A binder to this site on a bacterial glyoxalase/bleomycin resistance protein/dioxygenase superfamily protein faces a mixed chemical problem: it must cover leucine, phenylalanine and methionine side chains while accommodating the charged groups around them. All structures and binding outcomes here come from computation, not experiment.

Target sequence: MEIRRISHIGVGVRNLGAAKRFFETSFGFKTVEESTGMGLHVAFLAGGATPIELIQDEVPGGTIDKFIEKRGEGIHHLCFEVADIRKAMEELRSCGIRFLDQKPREGAHEALVAFIHPKDSYGVLIELAEYPGKTEAGFDHSCAGSAQRES

Starting design: MKKISDKAIRQLVLAAFVFDDDEKLEKIIEIMEEFLKSGENFAKASSPEEAFELLLKELQKHVNLSDDEKEIIRHIISKAYEEFKKELSQ

Co-folded model of the target and the binder:
Amino acid sequence: MEIRRISHIGVGVRNLGAAKRFFETSFGFKTVEESTGMGLHVAFLAGGATPIELIQDEVPGGTIDKFIEKRGEGIHHLCFEVADIRKAMEELRSCGIRFLDQKPREGAHEALVAFIHPKDSYGVLIELAEYPGKTEAGFDHSCAGSAQRES
Amino acid sequence: MKKISDKAIRQLVLAAFVFDDDEKLEKIIEIMEEFLKSGENFAKASSPEEAFELLLKELQKHVNLSDDEKEIIRHIISKAYEEFKKELSQ
């Protein structure tokens, strides 16, 4: 089993607006998507090969606040892109790796996703994602106009 | 309901560090998915708190929950119920 890339790094923060400003002004990131729903405020920041996903609770006492109480602000999860999530899950299960999900679920950006038991991945929450119909051009946004053949 | 269910389960997974037993969390996910499947349990409830109590009754048949685990599940179900109510009002 082989991943295509690290799709994104999730980062739990207390103040998403301040964190956005930090990454934008200090490192030149650009917010490419921002949304709210189900008590979370999420922003995707593009600035290199791998986007950062900033995550904050909209109200105190939620999922991200509980993470921060136990671990502080910081890296919350890693997402690995795979070509075929069902095949990847089958191969990883044959190696003794367990999933929180029985089968893939719909996630952000129309992906199919599944999460590994953190105990099976050194305490890191790992998300696998299969994205629909994208070519490697979707993986490298900087090449969209001129570099289709090879750069 | 499928979208609401998937979002609620994603939030539950994002709370994985609250749960000290990954197998218990896996079981909670299965029960919550079944609870949210058709919208009938949310339709029975008259408030977010009643929706949580209905789910809690099912969960406690299968797992022991700490106060922190109950609180995060309450938070997630309350937001899912609010989203359900918004969809009904359109």

The 90-residue minibinder meets the target mainly through its first, second and fifth helices. Each candidate is made from, and compared with, the parent sequence, meaning the best design so far. Replacements are always in the binder, and three-letter names denote target residues unless marked otherwise.

Do lysine 7 to phenylalanine, glutamine 11 to leucine, glutamate 23 to tyrosine and alanine 80 to tryptophan improve predicted binding? No, it is neither better nor worse, and the parent stays. Phenylalanine keeps the Met38 contact, but leucine gives up a hydrogen bond to that residue's backbone while gaining one to Thr63. Tyrosine trades the Arg98 salt bridge for packing, and tryptophan finds no lasting partner.

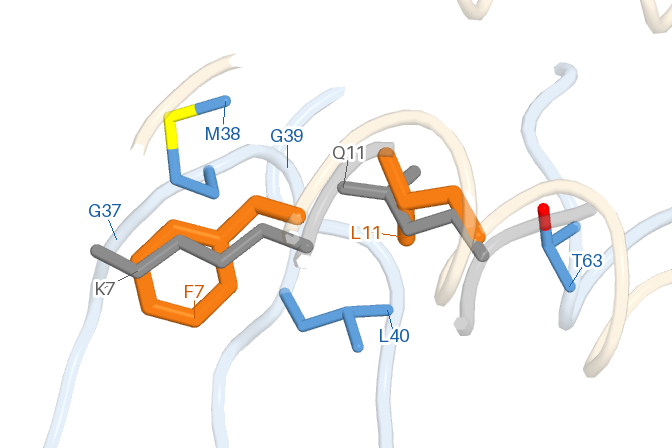
Glutamine 11 to leucine and lysine 7 to phenylalanine near Met38, Leu40 and Thr63, with old side chains gray, new ones orange and target residues blue. Each close-up shows one of several predicted models, with close polar atoms joined by dashes; the discussion ignores those that don't recur across predictions.

Does a candidate with alanine 15 to isoleucine and lysine 79 to arginine gain or lose predicted affinity? It loses a great deal and is set aside. Isoleucine still meets Thr63, and arginine keeps Met38 but leaves Gly39. These small changes do not explain the drop, though salt bridges to Glu53 and from binder Glu23 also disappear.

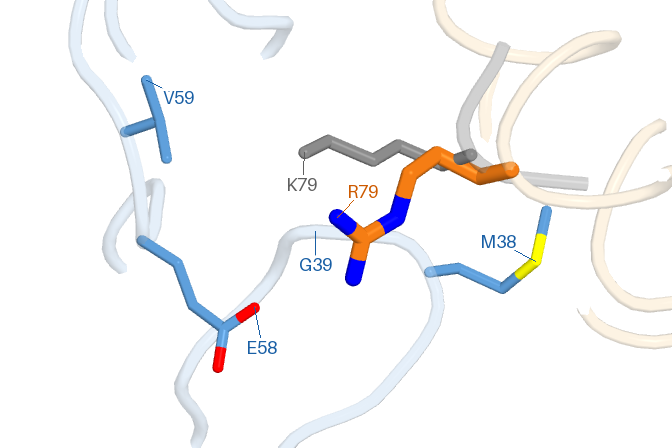
Lysine 79 to arginine beside Met38, Gly39 and Val59.

Compared with the parent sequence, has modelled binding improved with aspartate 6 to glutamine, glutamate 26 to proline and alanine 80 to serine? No, it has declined. Glutamine turns a like-charge approach to Glu106 into a hydrogen bond. However, proline loses hydrogen bonds to Gln102 and His117 and may strain the second helix, while serine only grazes Met38.

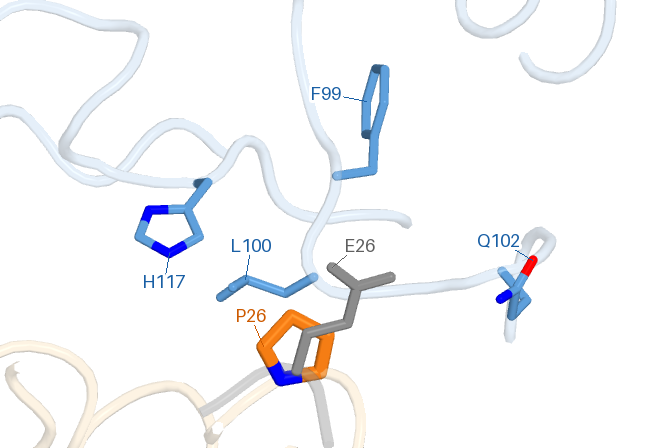
Glutamate 26 to proline near Leu100, Gln102 and His117.

Do leucine 14 to lysine and lysine 79 to arginine strengthen the predicted hold on the target? Yes, and this candidate becomes the parent. Lysine, in the first helix, keeps the His76 contacts and also reaches Phe115 and Leu125, plausibly through its long hydrocarbon stem. Arginine adds Val59. Since arginine 79 is tolerated here, isoleucine 15 becomes the likelier cause of the earlier drop.

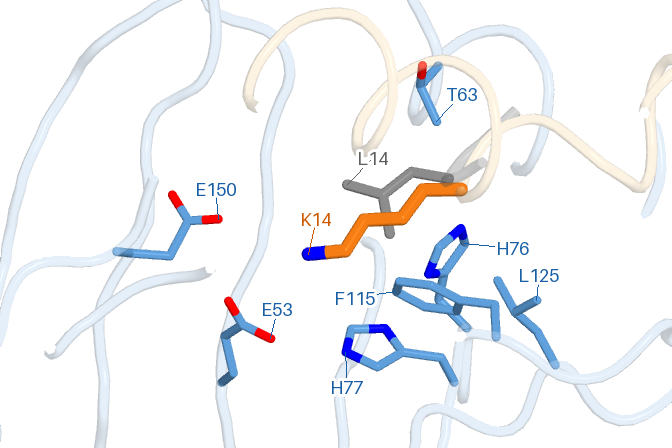
Leucine 14 to lysine among His76, Phe115 and Leu125.

Is a candidate with glutamine 11 to lysine, alanine 16 to methionine, aspartate 20 to leucine and glutamate 23 to arginine predicted to be a stronger binder? No, it is far weaker and is dropped. No reliable bound arrangement emerges, so new contacts cannot be read. The old residues hydrogen-bond to Met38 and Lys119 and pair with Arg98, which an arginine at 23 might repel.

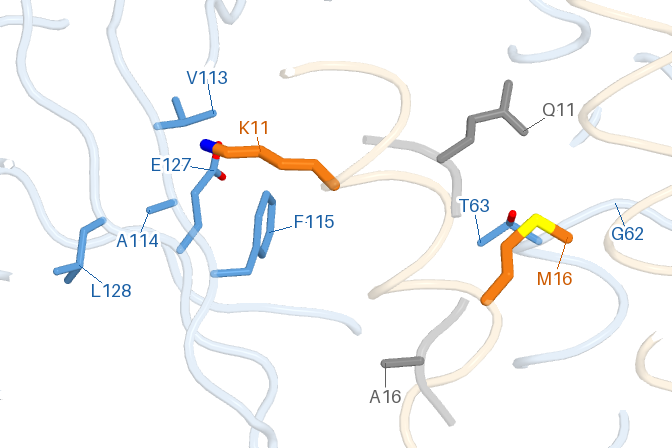
Glutamine 11 to lysine and alanine 16 to methionine, overlaid on the parent's pose, with Thr63, Phe115 and Glu127.

Do phenylalanine 17 to methionine and arginine 79 to asparagine represent an improvement in computed binding? No, a regression. Methionine moves from Lys66 and Phe67 toward Arg71, Pro118 and Leu125. The shorter asparagine hydrogen-bonds to the Met38 backbone but no longer reaches Gly39 or Val59. Either change could be responsible.

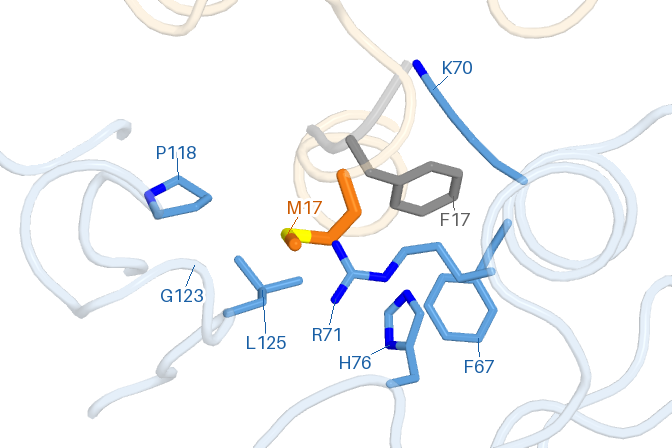
Phenylalanine 17 to methionine near Phe67, Arg71, Pro118 and Leu125.

Is predicted affinity gained or lost with leucine 25 to tyrosine, arginine 79 to methionine and glutamate 83 to proline? It is lost. Tyrosine still rests against Leu100, and methionine keeps arginine's partners. Proline lets go of Met38 and, lacking a backbone amide hydrogen, may unsettle the fifth helix.

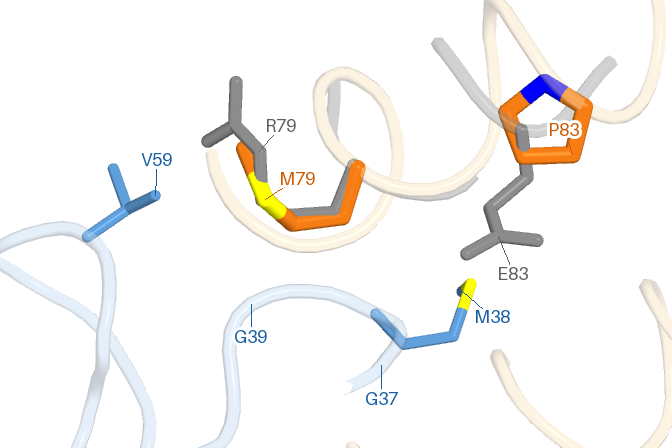
Arginine 79 to methionine and glutamate 83 to proline near Met38, Gly39 and Val59.

Against the parent sequence, has modelled binding improved with isoleucine 29 to tryptophan, glutamate 71 to aspartate, histidine 75 to asparagine and arginine 79 to leucine? No, it has declined. Tryptophan adds Asp101, Arg105 and a hydrogen bond to the Leu100 backbone, and aspartate preserves the Lys66 salt bridge. But asparagine abandons Val59, Gly61 and Gly62, and leucine also loses Val59, so uncovering this target loop may outweigh the gains.

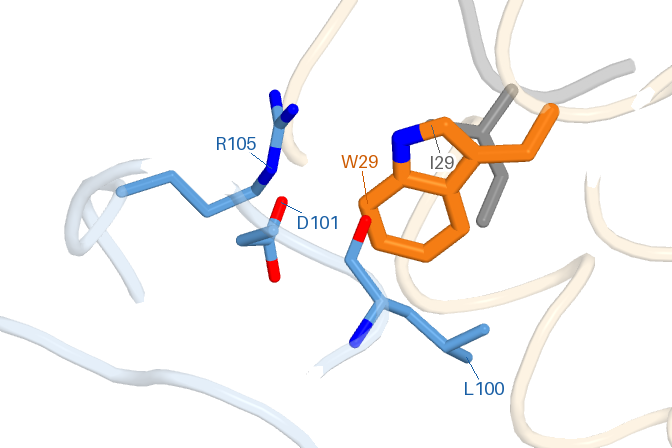
Isoleucine 29 to tryptophan beside Leu100, Asp101 and Arg105.

Do lysine 14 to valine, aspartate 20 to tyrosine and arginine 79 to valine strengthen the computed grip? No, it gets much weaker. Valine 14 keeps His76 and picks up Ile64 but falls short of Phe115 and Leu125. Tyrosine exchanges a backbone hydrogen bond to Lys119 for packing, and valine 79 loses Val59. Reduced reach is a plausible contributor.

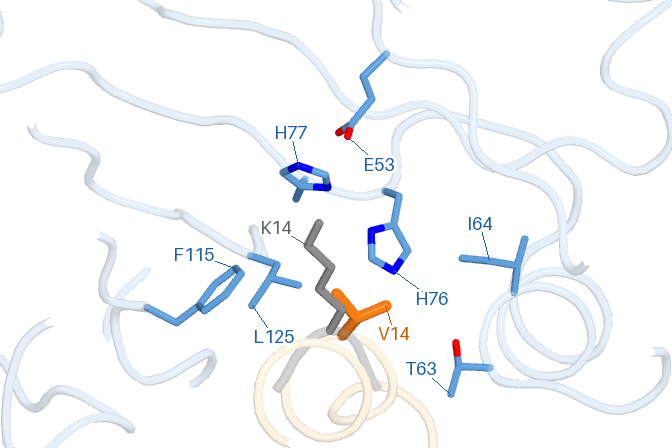
Lysine 14 to valine among Ile64, His76, Phe115 and Leu125.

Is a candidate with phenylalanine 17 to glutamate and glutamate 33 to tryptophan expected to bind more strongly? No, about as well, so the parent stands. Glutamate 17 leaves Phe67 but forms a salt bridge with Arg71, while tryptophan surrenders the one with Arg105 and merely brushes it. The gain and loss may cancel.

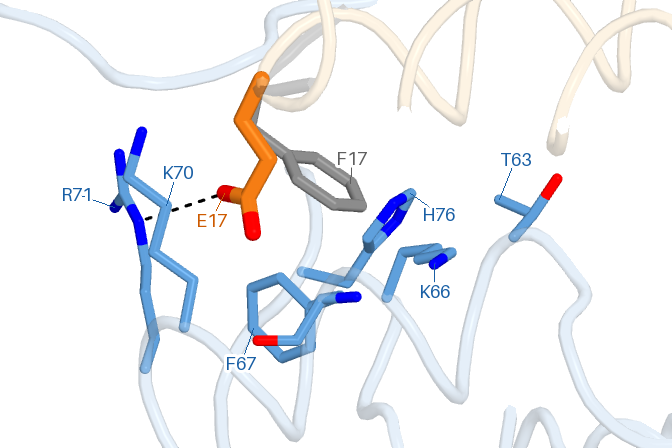
Phenylalanine 17 to glutamate near Phe67, Lys70 and Arg71.

Do valine 13 to alanine, methionine 32 to alanine and glutamate 71 to aspartate improve predicted binding? Yes, and all three are carried forward. Alanine 13 keeps Phe115 but releases Leu100, position 32 stays clear of the target, and aspartate still pairs with Lys66. Binder Asp6 and Arg10 now engage Arg105, so less bulk may let the first helix settle differently.

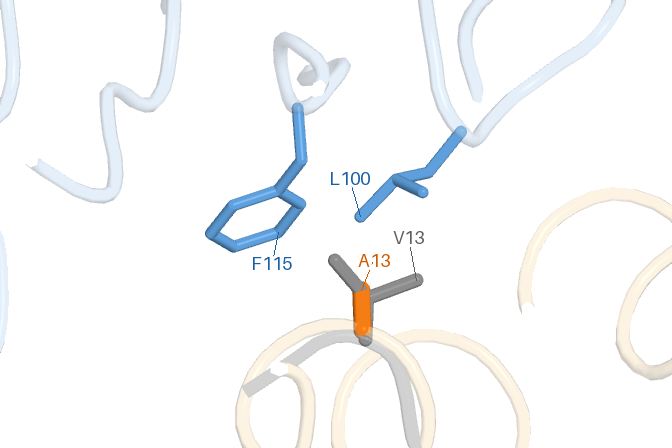
Valine 13 to alanine beside Leu100 and Phe115.

Does a candidate with phenylalanine 17 to tyrosine, aspartate 22 to proline, glutamate 26 to methionine and arginine 79 to glutamine gain or lose modelled affinity? It gains, becoming the new parent. Tyrosine keeps the ring's contacts, adds Pro118 and hydrogen-bonds to the backbones of His76 and Leu125, a good use for a hydroxyl. Proline and methionine both reach Arg98, at the cost of hydrogen bonds to Lys119 and His117. Glutamine keeps Met38 and swaps Val59 for Gly39.

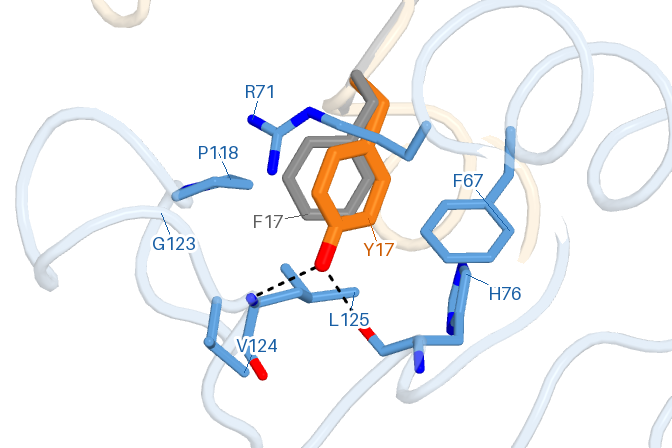
Phenylalanine 17 to tyrosine among Phe67, His76, Pro118 and Leu125.

Relative to the parent sequence, has computed binding improved with alanine 13 to valine, lysine 14 to leucine, alanine 15 to asparagine and phenylalanine 19 to leucine? No, it has declined. Valine gains Leu100 and Leu125, asparagine hydrogen-bonds to Thr63, and position 19 keeps its backbone bond to His117. Yet leucine 14 loses Phe115 and Leu125, and binder Asp6 and Arg10 leave Arg105, apparently undoing earlier gains.

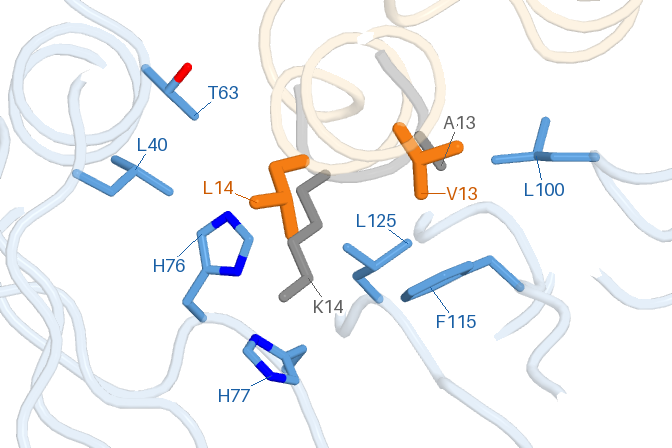
Lysine 14 to leucine and alanine 13 to valine near His76, Leu100, Phe115 and Leu125.

Do arginine 10 to isoleucine, alanine 13 to lysine, isoleucine 29 to tyrosine and glutamate 33 to arginine strengthen the predicted hold? No, it weakens sharply. Isoleucine keeps only Phe115, forfeiting Arg105, Glu106, Gly107 and Val113, while tyrosine stays on Leu100. Lysine pairs with Asp101, but both it and arginine 33 bring positive charge near Arg105, probably replacing attraction with repulsion.

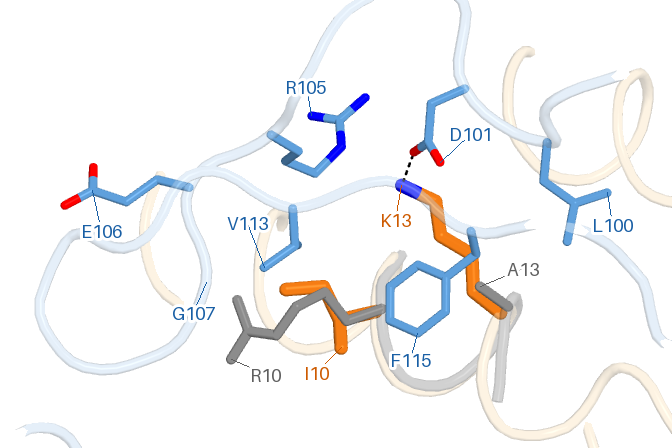
Arginine 10 to isoleucine and alanine 13 to lysine near Asp101, Arg105 and Phe115.

Is a candidate with tyrosine 17 to phenylalanine and proline 22 to aspartate a stronger predicted binder? No, it is weaker. The ring keeps its neighbours, but without the hydroxyl the hydrogen bonds to His76 and Leu125 vanish. Aspartate gains a salt bridge with Arg98. The result supports tyrosine and proline as a pair without separating their contributions.

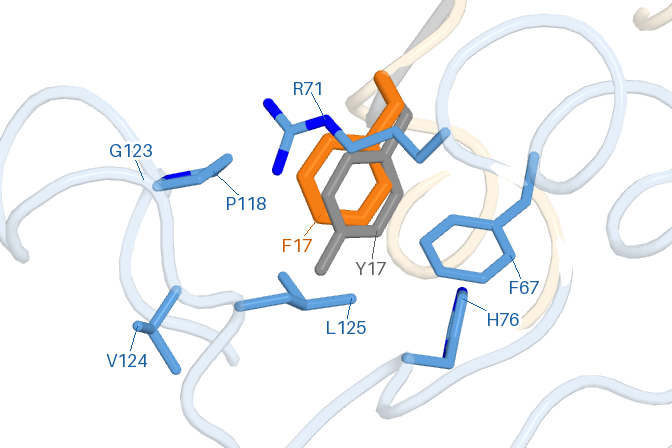
Tyrosine 17 to phenylalanine among Phe67, His76 and Leu125.

Do arginine 10 to serine, alanine 13 to serine and alanine 80 to leucine represent an improvement in modelled binding? No, a regression. Serine 13 retains Phe115 and leucine meets Met38 more fully. Serine 10 only skims the strand residues that arginine covers and loses the hydrogen bond to Glu106, suggesting that length matters there.

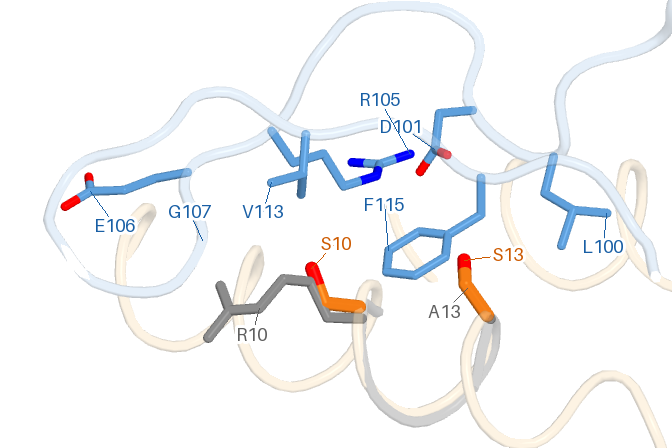
Arginine 10 to serine and alanine 13 to serine near Arg105, Glu106, Val113 and Phe115.

Is computed affinity gained or lost with aspartate 6 to asparagine, lysine 7 to asparagine, tyrosine 17 to isoleucine and leucine 25 to phenylalanine? It is lost. Asparagine 6 exchanges the Arg105 salt bridge for a hydrogen bond to Glu106, asparagine 7 keeps Met38, and phenylalanine adds His117. Isoleucine, with neither ring nor hydroxyl, withdraws from His76, Pro118 and Leu125, a likely cost.

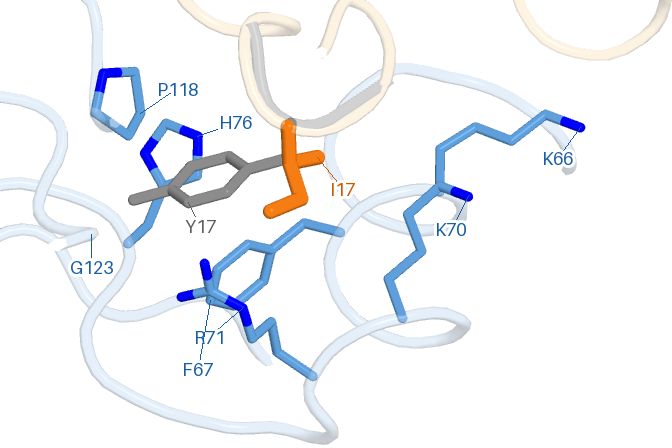
Tyrosine 17 to isoleucine near Phe67, Arg71, His76 and Pro118.

Compared with the parent sequence, has predicted binding improved with glutamine 11 to asparagine and glutamate 30 to tryptophan? No, it is on a par, and the parent is kept. The shorter asparagine loses hydrogen bonds to Met38 and Thr63, while tryptophan leans more firmly against Gln102, perhaps compensating.

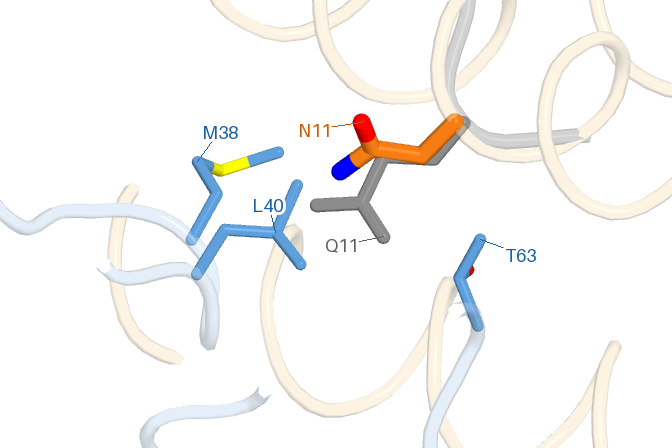
Glutamine 11 to asparagine near Met38, Leu40 and Thr63.

The best design overall is the candidate that introduces tyrosine 17. It carries binder Ala13, Lys14, Tyr17, Pro22, Met26, Ala32, Asp71 and Gln79, and is predicted to bind far better than the start, with a confidently modelled interface.

Final design: MKKISDKAIRQLAKAAYVFDDPEKLMKIIEIAEEFLKSGENFAKASSPEEAFELLLKELQKHVNLSDDEKDIIRHIISQAYEEFKKELSQ

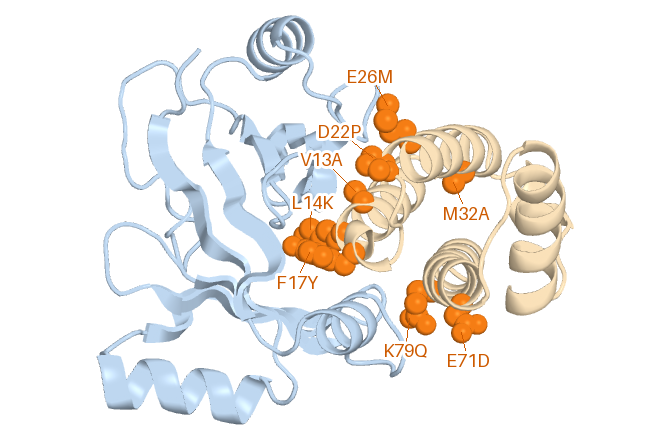
The final complex, with the target pale blue, the binder pale orange and side chains that differ from the start as orange spheres.

The predictions favor a first helix that carries the interface: a long arginine at 10 across Arg105, Val113 and Phe115, a small alanine at 13, a lysine at 14 reaching His76, Phe115 and Leu125, and a tyrosine at 17 combining ring contacts with hydrogen bonds to the target backbone. In the second helix, they favor proline at 22 by Arg98 and His117, and nonpolar side chains at 25, 26 and 29 over Leu100. Acidic residues at binder positions 6, 23, 33, 68 and 71 meet Arg105, Arg98 and Lys66, while binder His75 and Gln79 cover the loops around Val59 and Met38.

Because replacements come in groups, the cautions are inferences. The predictions disfavor shortening positions 10 or 14, enlarging 15, removing the histidine at 75, placing proline at 26 or 83, and adding positive charge at 13, 23 or 33, close to the target's arginines.